A protein surface rich in polar and charged side chains is already well served by water, and a binder has to offer something in exchange for displacing it. That was the problem at this site on a bacterial DM2 domain-containing protein, where loops, strands and helices presented amides, acids and lysines among a few nonpolar residues.

The target sequence was: MAKTPTAAAAAPKTGGIHAPIQPSEDLAAIVGNDRLPRSEVIKKVWDYIKANNLQNPENKREIVADEKLKKIFGKDKVTMFEMNKHLAGHMKA

The binder, a nanobody, started as: QVQLVESGGALVQPGGSLRLSCAASGFIFGILAMRWYRQAPGKEREWVAGIWLSDGSTSYEDSVEGRFTISRDDARNTVYLQMNSLKPEDTAVYYCAALRRVSGERLKYYWGQGTQVTVSS

Predicted complex (target, then binder):
Amino acid sequence: MAKTPTAAAAAPKTGGIHAPIQPSEDLAAIVGNDRLPRSEVIKKVWDYIKANNLQNPENKREIVADEKLKKIFGKDKVTMFEMNKHLAGHMKA
Amino acid sequence: QVQLVESGGALVQPGGSLRLSCAASGFIFGILAMRWYRQAPGKEREWVAGIWLSDGSTSYEDSVEGRFTISRDDARNTVYLQMNSLKPEDTAVYYCAALRRVSGERLKYYWGQGTQVTVSS
């Protein structure tokens, strides 16, 4: 017998960046409220950064936070690697 | 402390042009970028255009690219937004903002009071 409709119903979706996540309120101000795969959320954040000219031209690995991004980063600027760490905390499965 | 004063907002017909000015005064040392934002009634403030002072590079929000041009006059500590081919959807209060380094890793945005642009159809 299906060992547990709960286990089947709770079976993890594909893991990693493909599983849909719920953005936090702060992240939703940038990417919207829709559940999306992590990969799509990250892409939308990069689209936002480029569209708002938030990369430091003297060091393009450095992201300068605007008011929306500062709520996510808690800092005025971050590296690209730091940004992904902060974004992960704002994506709820 | 940076003070920003916008001017040049007016009522214009669709297809018209305006030039907005943003004069910066006070302690303007350390400004990295000047940016224009706009806020239409009932909407969030949105970024429109920006210029990085280090290399003069500019960028624009998609709906205004090709119609708006940001420029600067360093001698007057003033940034301009030349707005051509204006449309009713450009109607908004336009705000100037300065991104300034206040210490090594600390940055701060300073805001003007805004200037009203109305494009009547």
């Amino acid at each position: 017998m299906a060992k547990t409709p709960t286990a089947a119903a709770a079976a993890p979706k594909t893991g990693g960046i493909h599983a849909p996540i719920q953005p936090s309120e702060d992240l939703a101000a940038i990417v919207g409220n829709d559940r999306l795969p992590r990969s799509e959320v990250i892409k939308k954040v990069w689209d936002y950064i480029k569209a708002n000219n938030l990369q430091n031209p003297e060091n393009k690995r450095e992201i300068v936070a605007d008011e929306k991004l500062k709520k996510i980063f808690g800092k005025d600027k971050v590296t690209m690697f730091e940004m992904n760490k902060h974004l992960a905390g704002h994506m709820k499965a | 402390q940076v003070q920003l004063v916008e001017s040049g907002g007016a009522l214009v017909q669709p297809g018209g042009s305006l030039r907005l000015s943003c004069a910066a005064s006070g302690f303007i040392f350390g400004i990295l970028a000047m940016r224009w934002y706009r806020q239409a009634p009932g909407k969030e403030r949105e970024w429109v255009a920006g210029i990085w002072l280090s290399d003069g590079s500019t960028s624009y929000e998609d709906s205004v690219e090709g119609r708006f041009t940001i420029s600067r006059d360093d001698a007057r500590n003033t940034v301009y937004l030349q707005m051509n081919s204006l449309k009713p959807e450009d109607t908004a209060v336009y705000y100037c903002a300065a991104l300034r380094r206040v210490s090594g890793e600390r940055l701060k945005y300073y805001w003007g009071q805004g200037t009203q642009v109305t494009v009547s159809s």

Residues were numbered sequentially along each chain, not by an antibody scheme. Every complex was a computed model, so every outcome was a prediction rather than a measurement.

## Design 1: positions 107 and 109

Two edits in the binder's CDR3 loop, leucine 107 to isoleucine and tyrosine 109 to phenylalanine, ranked higher than the start and gave the new running best. The starting nanobody had no reliable placement on the target. Now Ile107 rested against target Val64 and Lys77 and made a backbone hydrogen bond to target Asp76, while Phe109 lay against target Val64 and Asp66. The pair plausibly fitted the nonpolar valine better, though neither edit could be credited alone.

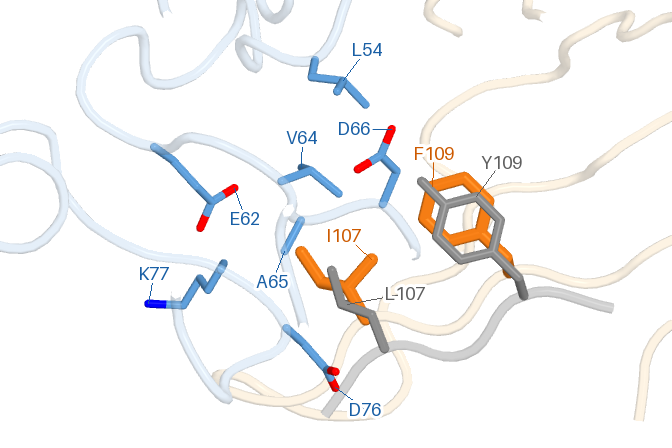
Leucine 107 to isoleucine and tyrosine 109 to phenylalanine, with old side chains gray, new ones orange, and target residues including Val64, Asp66 and Lys77 blue. Dashes in these pictures mark polar contacts in a single prediction; some don't hold up in repeat predictions, and the text doesn't count them.

## Design 2: position 105

Changing glutamate 105 to aspartate was predicted to be harmless but brought no gain, and was not kept. The shorter acid lost the salt bridge to target Lys77 and only grazed that residue and target Asp76. The bridge apparently contributed little.

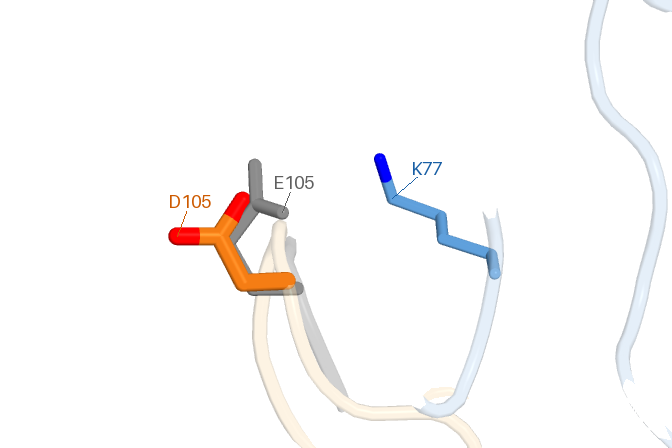
Glutamate 105 to aspartate, beside target Lys77.

## Design 3: position 104

Computed binding went up with glycine 104 to aspartate, and the edit was carried forward. Both residues merely brushed target Lys77, so the contacts did not explain the gain. A less flexible CDR3 was one possibility.

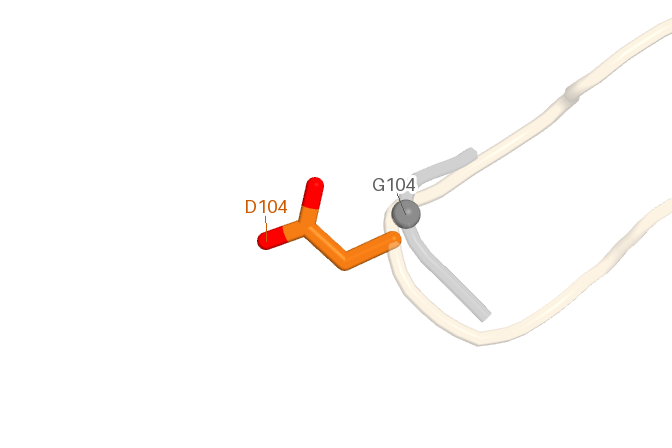
Glycine 104 to aspartate, with no target residue near enough to draw.

## Design 4: position 54

In CDR2, serine 54 to threonine weakened the modelled interaction, and serine stayed. Either side chain sat against target Glu58, leaving no clear reason why the added methyl group carried a cost.

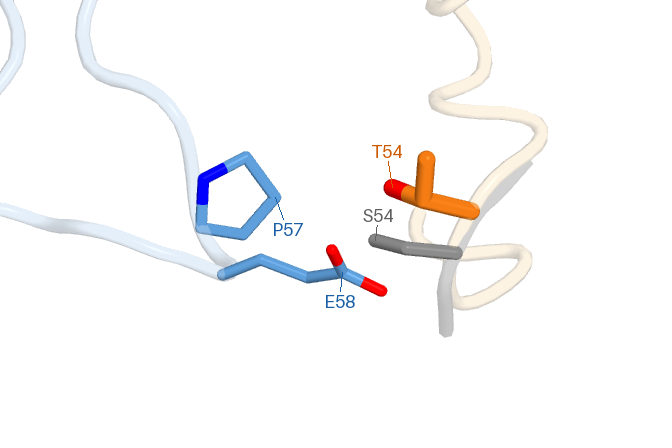
Serine 54 to threonine, with target Pro57 and Glu58.

## Design 5: positions 35 and 105

Arginine 35 to tryptophan, together with glutamate 105 to tyrosine, ranked far lower than the running best and was discarded. Arg35 in CDR1 had hydrogen-bonded to the backbone of target Asn52 and Asn53, and binder Glu105 had paired with target Lys77. With both replaced by aromatics, the nanobody could not be placed reliably. Since the salt bridge had seemed dispensable, suspicion fell on position 35, but this design did not separate the edits.

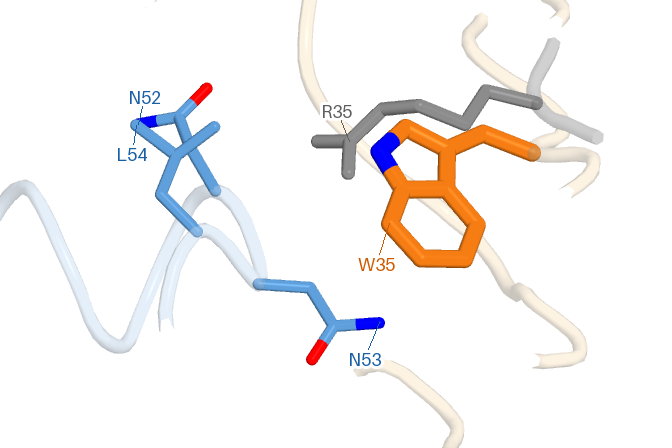
Arginine 35 to tryptophan, near target Asn52, Asn53 and Leu54.

## Design 6: positions 52 and 107

Combining tryptophan 52 to tyrosine with isoleucine 107 to arginine was predicted to destabilize the complex severely, and neither was kept. Binder Trp52 had hydrogen-bonded to target Asn53 and spread across it, Gln55, Asn56 and Pro57, while binder Ile107 had covered target Val64 and Lys77. No convincing arrangement remained. The smaller ring, the positive charge introduced near a lysine, or both could have been responsible.

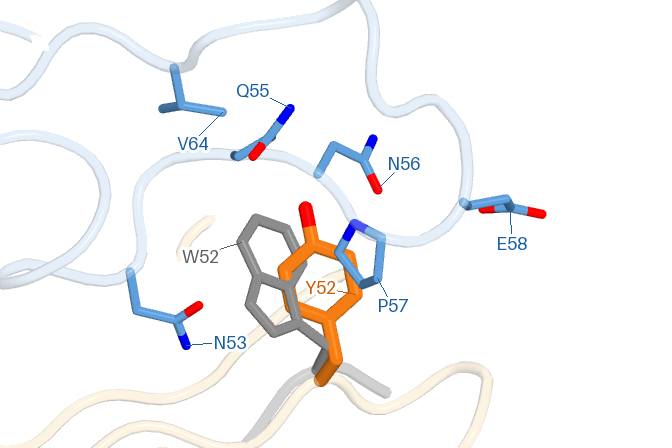
Tryptophan 52 to tyrosine, overlaid on the earlier design's pose, with target Asn53, Gln55, Asn56 and Pro57.

## Design 7: position 59

Serine 59 to glycine strengthened the modelled interaction and joined the running best. This CDR2 serine had hydrogen-bonded to target Asn53, which glycine scarcely reached. Losing a bond did not account for an improvement, though removing the side chain may have eased the local fit.

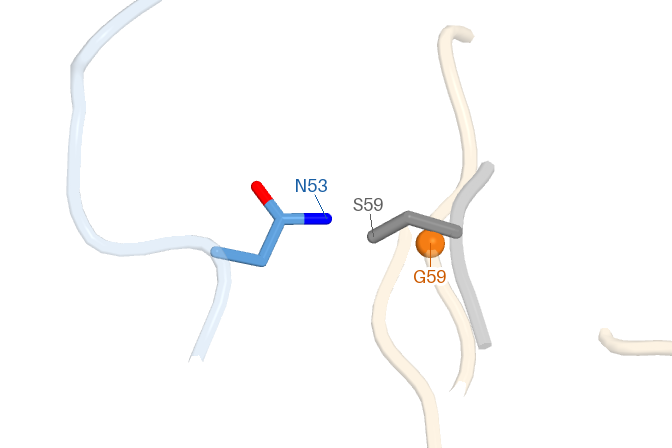
Serine 59 to glycine, next to target Asn53.

## Design 8: position 106

With arginine 106 to glutamate, computed binding went down, so the arginine remained. Its salt bridge from CDR3 to target Asp76 gave way to neighbouring negative charges, which probably turned attraction into repulsion.

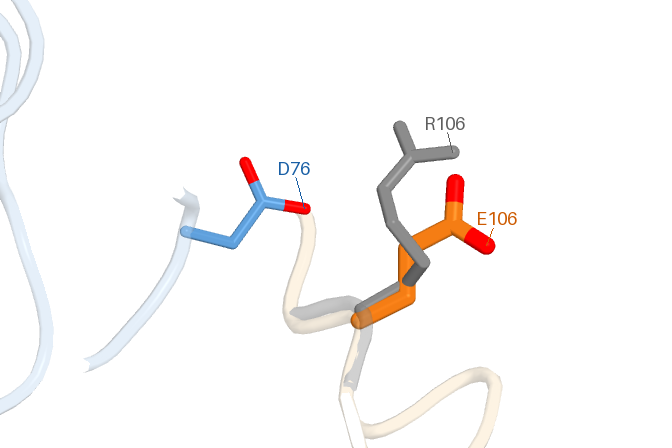
Arginine 106 to glutamate, beside target Asp76.

## Design 9: position 107

Isoleucine 107 to valine was predicted to be harmful and was dropped. Valine kept the backbone hydrogen bond to target Asp76 and still leaned on target Lys77, but lost the packing against target Val64. Isoleucine's extra carbon seemed to supply useful reach.

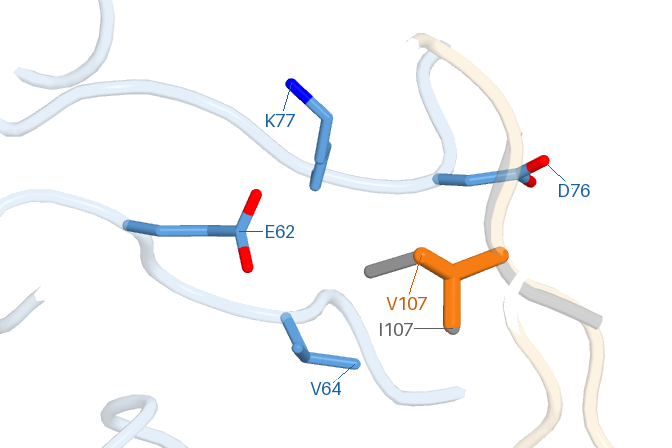
Isoleucine 107 to valine, among target Glu62, Val64, Asp76 and Lys77.

## Design 10: position 57

The design with serine 57 to isoleucine ranked lower, leaving the running best unchanged. Isoleucine pressed against target Pro57, which serine had only skimmed. However, binder Asp55 lost its own contact with that proline, and binder Ser54 traded packing against target Glu58 for a hydrogen bond. The added bulk may have disturbed CDR2 more than the new contact repaid.

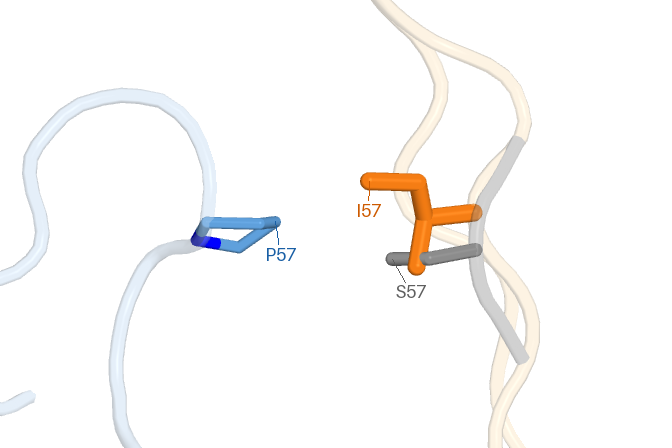
Serine 57 to isoleucine, with target Pro57.

## Design 11: position 35

Computed binding fell sharply with arginine 35 to histidine, and the edit was rejected. The model no longer settled on a dependable complex. Histidine, shorter and mostly uncharged, probably could not replace arginine's hydrogen bonds to the backbone of target Asn52 and Asn53. This single edit supported the earlier suspicion about position 35.

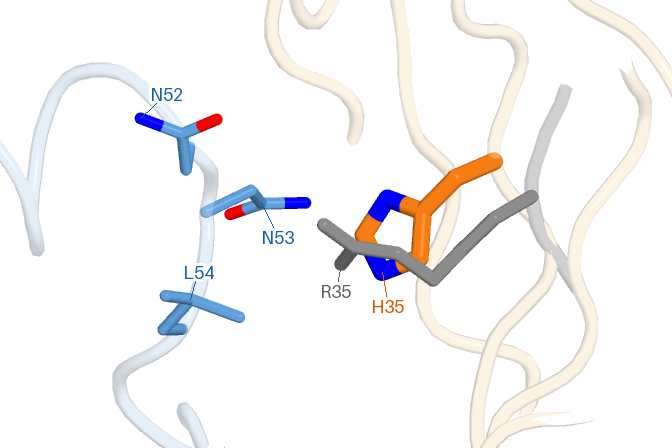
Arginine 35 to histidine, near target Asn52, Asn53 and Leu54.

## Design 12: position 109

Phenylalanine 109 to glycine made the modelled interaction much weaker, so phenylalanine was retained. Without the ring that had lain against target Val64 and Asp66, the binder's position became uncertain. Lost nonpolar surface was a likely cause, perhaps compounded by a looser backbone.

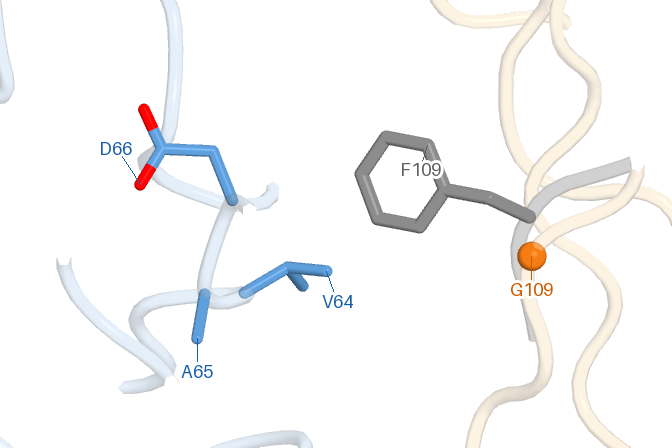
Phenylalanine 109 to glycine, with target Val64, Ala65 and Asp66.

## Design 13: positions 52 and 55

Tryptophan 52 to leucine and aspartate 55 to tyrosine were together predicted to be very harmful, and both were set aside. The original CDR2 residues had each rested on target Pro57, with the tryptophan also hydrogen-bonding to target Asn53. The variant had no trustworthy binding geometry, and either edit might have caused that.

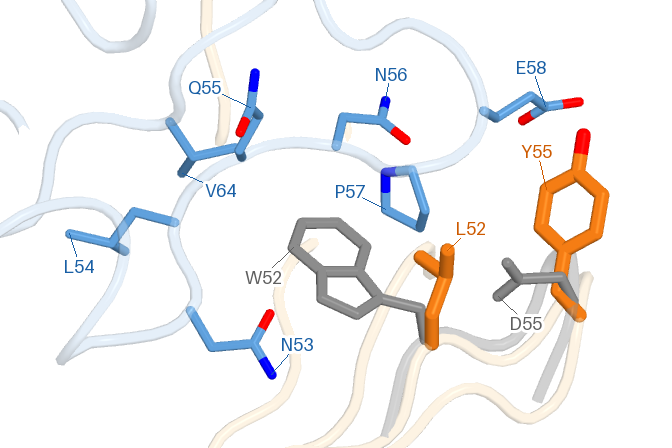
Tryptophan 52 to leucine and aspartate 55 to tyrosine, overlaid on the earlier design's pose, with target Asn53 through Glu58.

## Design 14: position 52

On its own, tryptophan 52 to leucine ranked far lower than the running best and was not adopted. Again the nanobody lacked a reliable placement, so this edit sufficed without the tyrosine. Leucine had neither the broad ring nor the hydrogen-bond donor of tryptophan, features that presumably suited the target loop from Asn53 to Pro57.

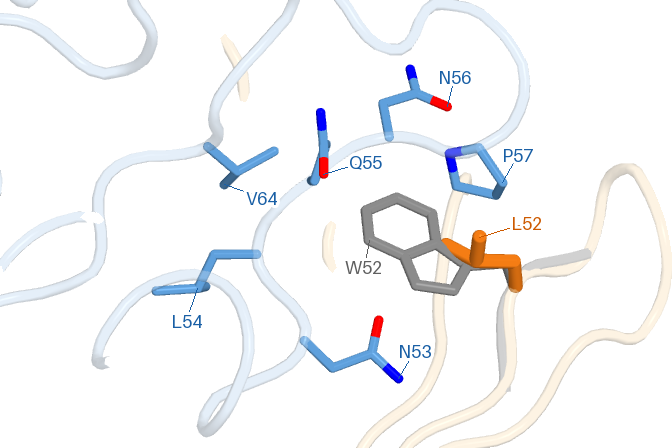
Tryptophan 52 to leucine, overlaid on the earlier design's pose, with target Asn53 through Pro57 and Val64.

## Design 15: position 107

Isoleucine 107 to aspartate was predicted to destabilize the complex, and isoleucine stayed. The backbone hydrogen bond to target Asp76 survived, but this position's packing against target Val64 and Lys77 disappeared. That lysine also lost its salt bridge to binder Glu105, while gaining contact with binder Arg101 and a backbone hydrogen bond with binder Asp104. These gains apparently could not make up for the missing nonpolar side chain.

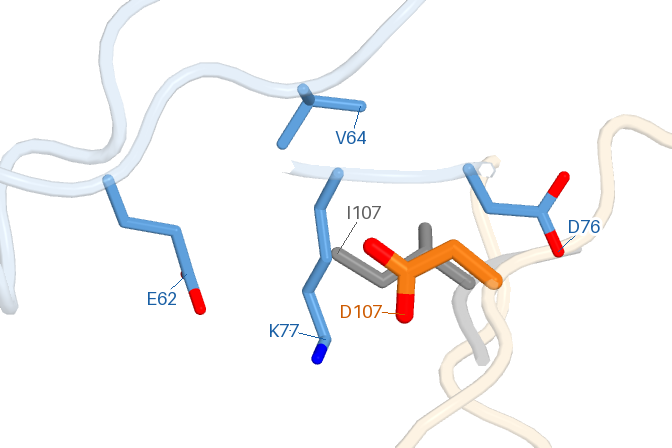
Isoleucine 107 to aspartate, among target Glu62, Val64, Asp76 and Lys77.

## Design 16: position 28

In CDR1, isoleucine 28 to threonine was predicted to be helpful and was kept. Neither residue made lasting contact with the target, so the interface offered no explanation.

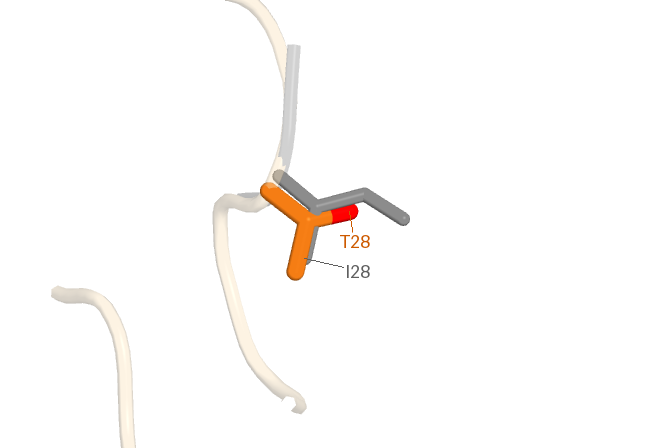
Isoleucine 28 to threonine, with no target residue close enough to show.

## The resulting nanobody

Design 16 was the overall best and ranked far higher than the start. It carried Thr28, Gly59, Asp104, Ile107 and Phe109 as its edits, and its interface was modelled with confidence.

Its sequence was: QVQLVESGGALVQPGGSLRLSCAASGFTFGILAMRWYRQAPGKEREWVAGIWLSDGSTGYEDSVEGRFTISRDDARNTVYLQMNSLKPEDTAVYYCAALRRVSDERIKFYWGQGTQVTVSS

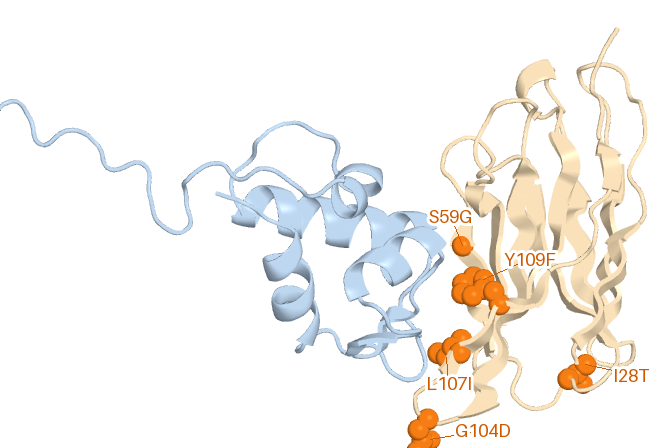
The whole final complex, with the target pale blue, the binder pale orange, and side chains that differ from the start as orange spheres.

Some of that interface was never edited, so its importance remained untested. In the binder's framework, Trp47 lay against target Ala51, Asn52 and Asn53, and Glu44 formed a salt bridge with target Lys68. In CDR3, Arg101 paired with target Glu62.

The predictions favored a binder that held two neighbouring patches. For the target stretch from Asn52 to Pro57, they favored a long hydrogen-bond donor, Arg35, and a broad aromatic ring with its own donor, Trp52. Around target Val64 they favored nonpolar side chains with enough reach, Ile107 and Phe109. Arginine was preferred to glutamate at binder position 106, although its salt bridge was not among the final model's contacts, while position 105 tolerated a shorter acid. Binder Thr28, Gly59 and Asp104 were favored for reasons the contacts did not reveal.

The edits to avoid, by these predictions, were replacing the binder's Arg35 or Trp52, shrinking or charging Ile107, stripping the ring from Phe109, putting an acid at 106 beside target Asp76, and adding bulk at binder positions 54 and 57.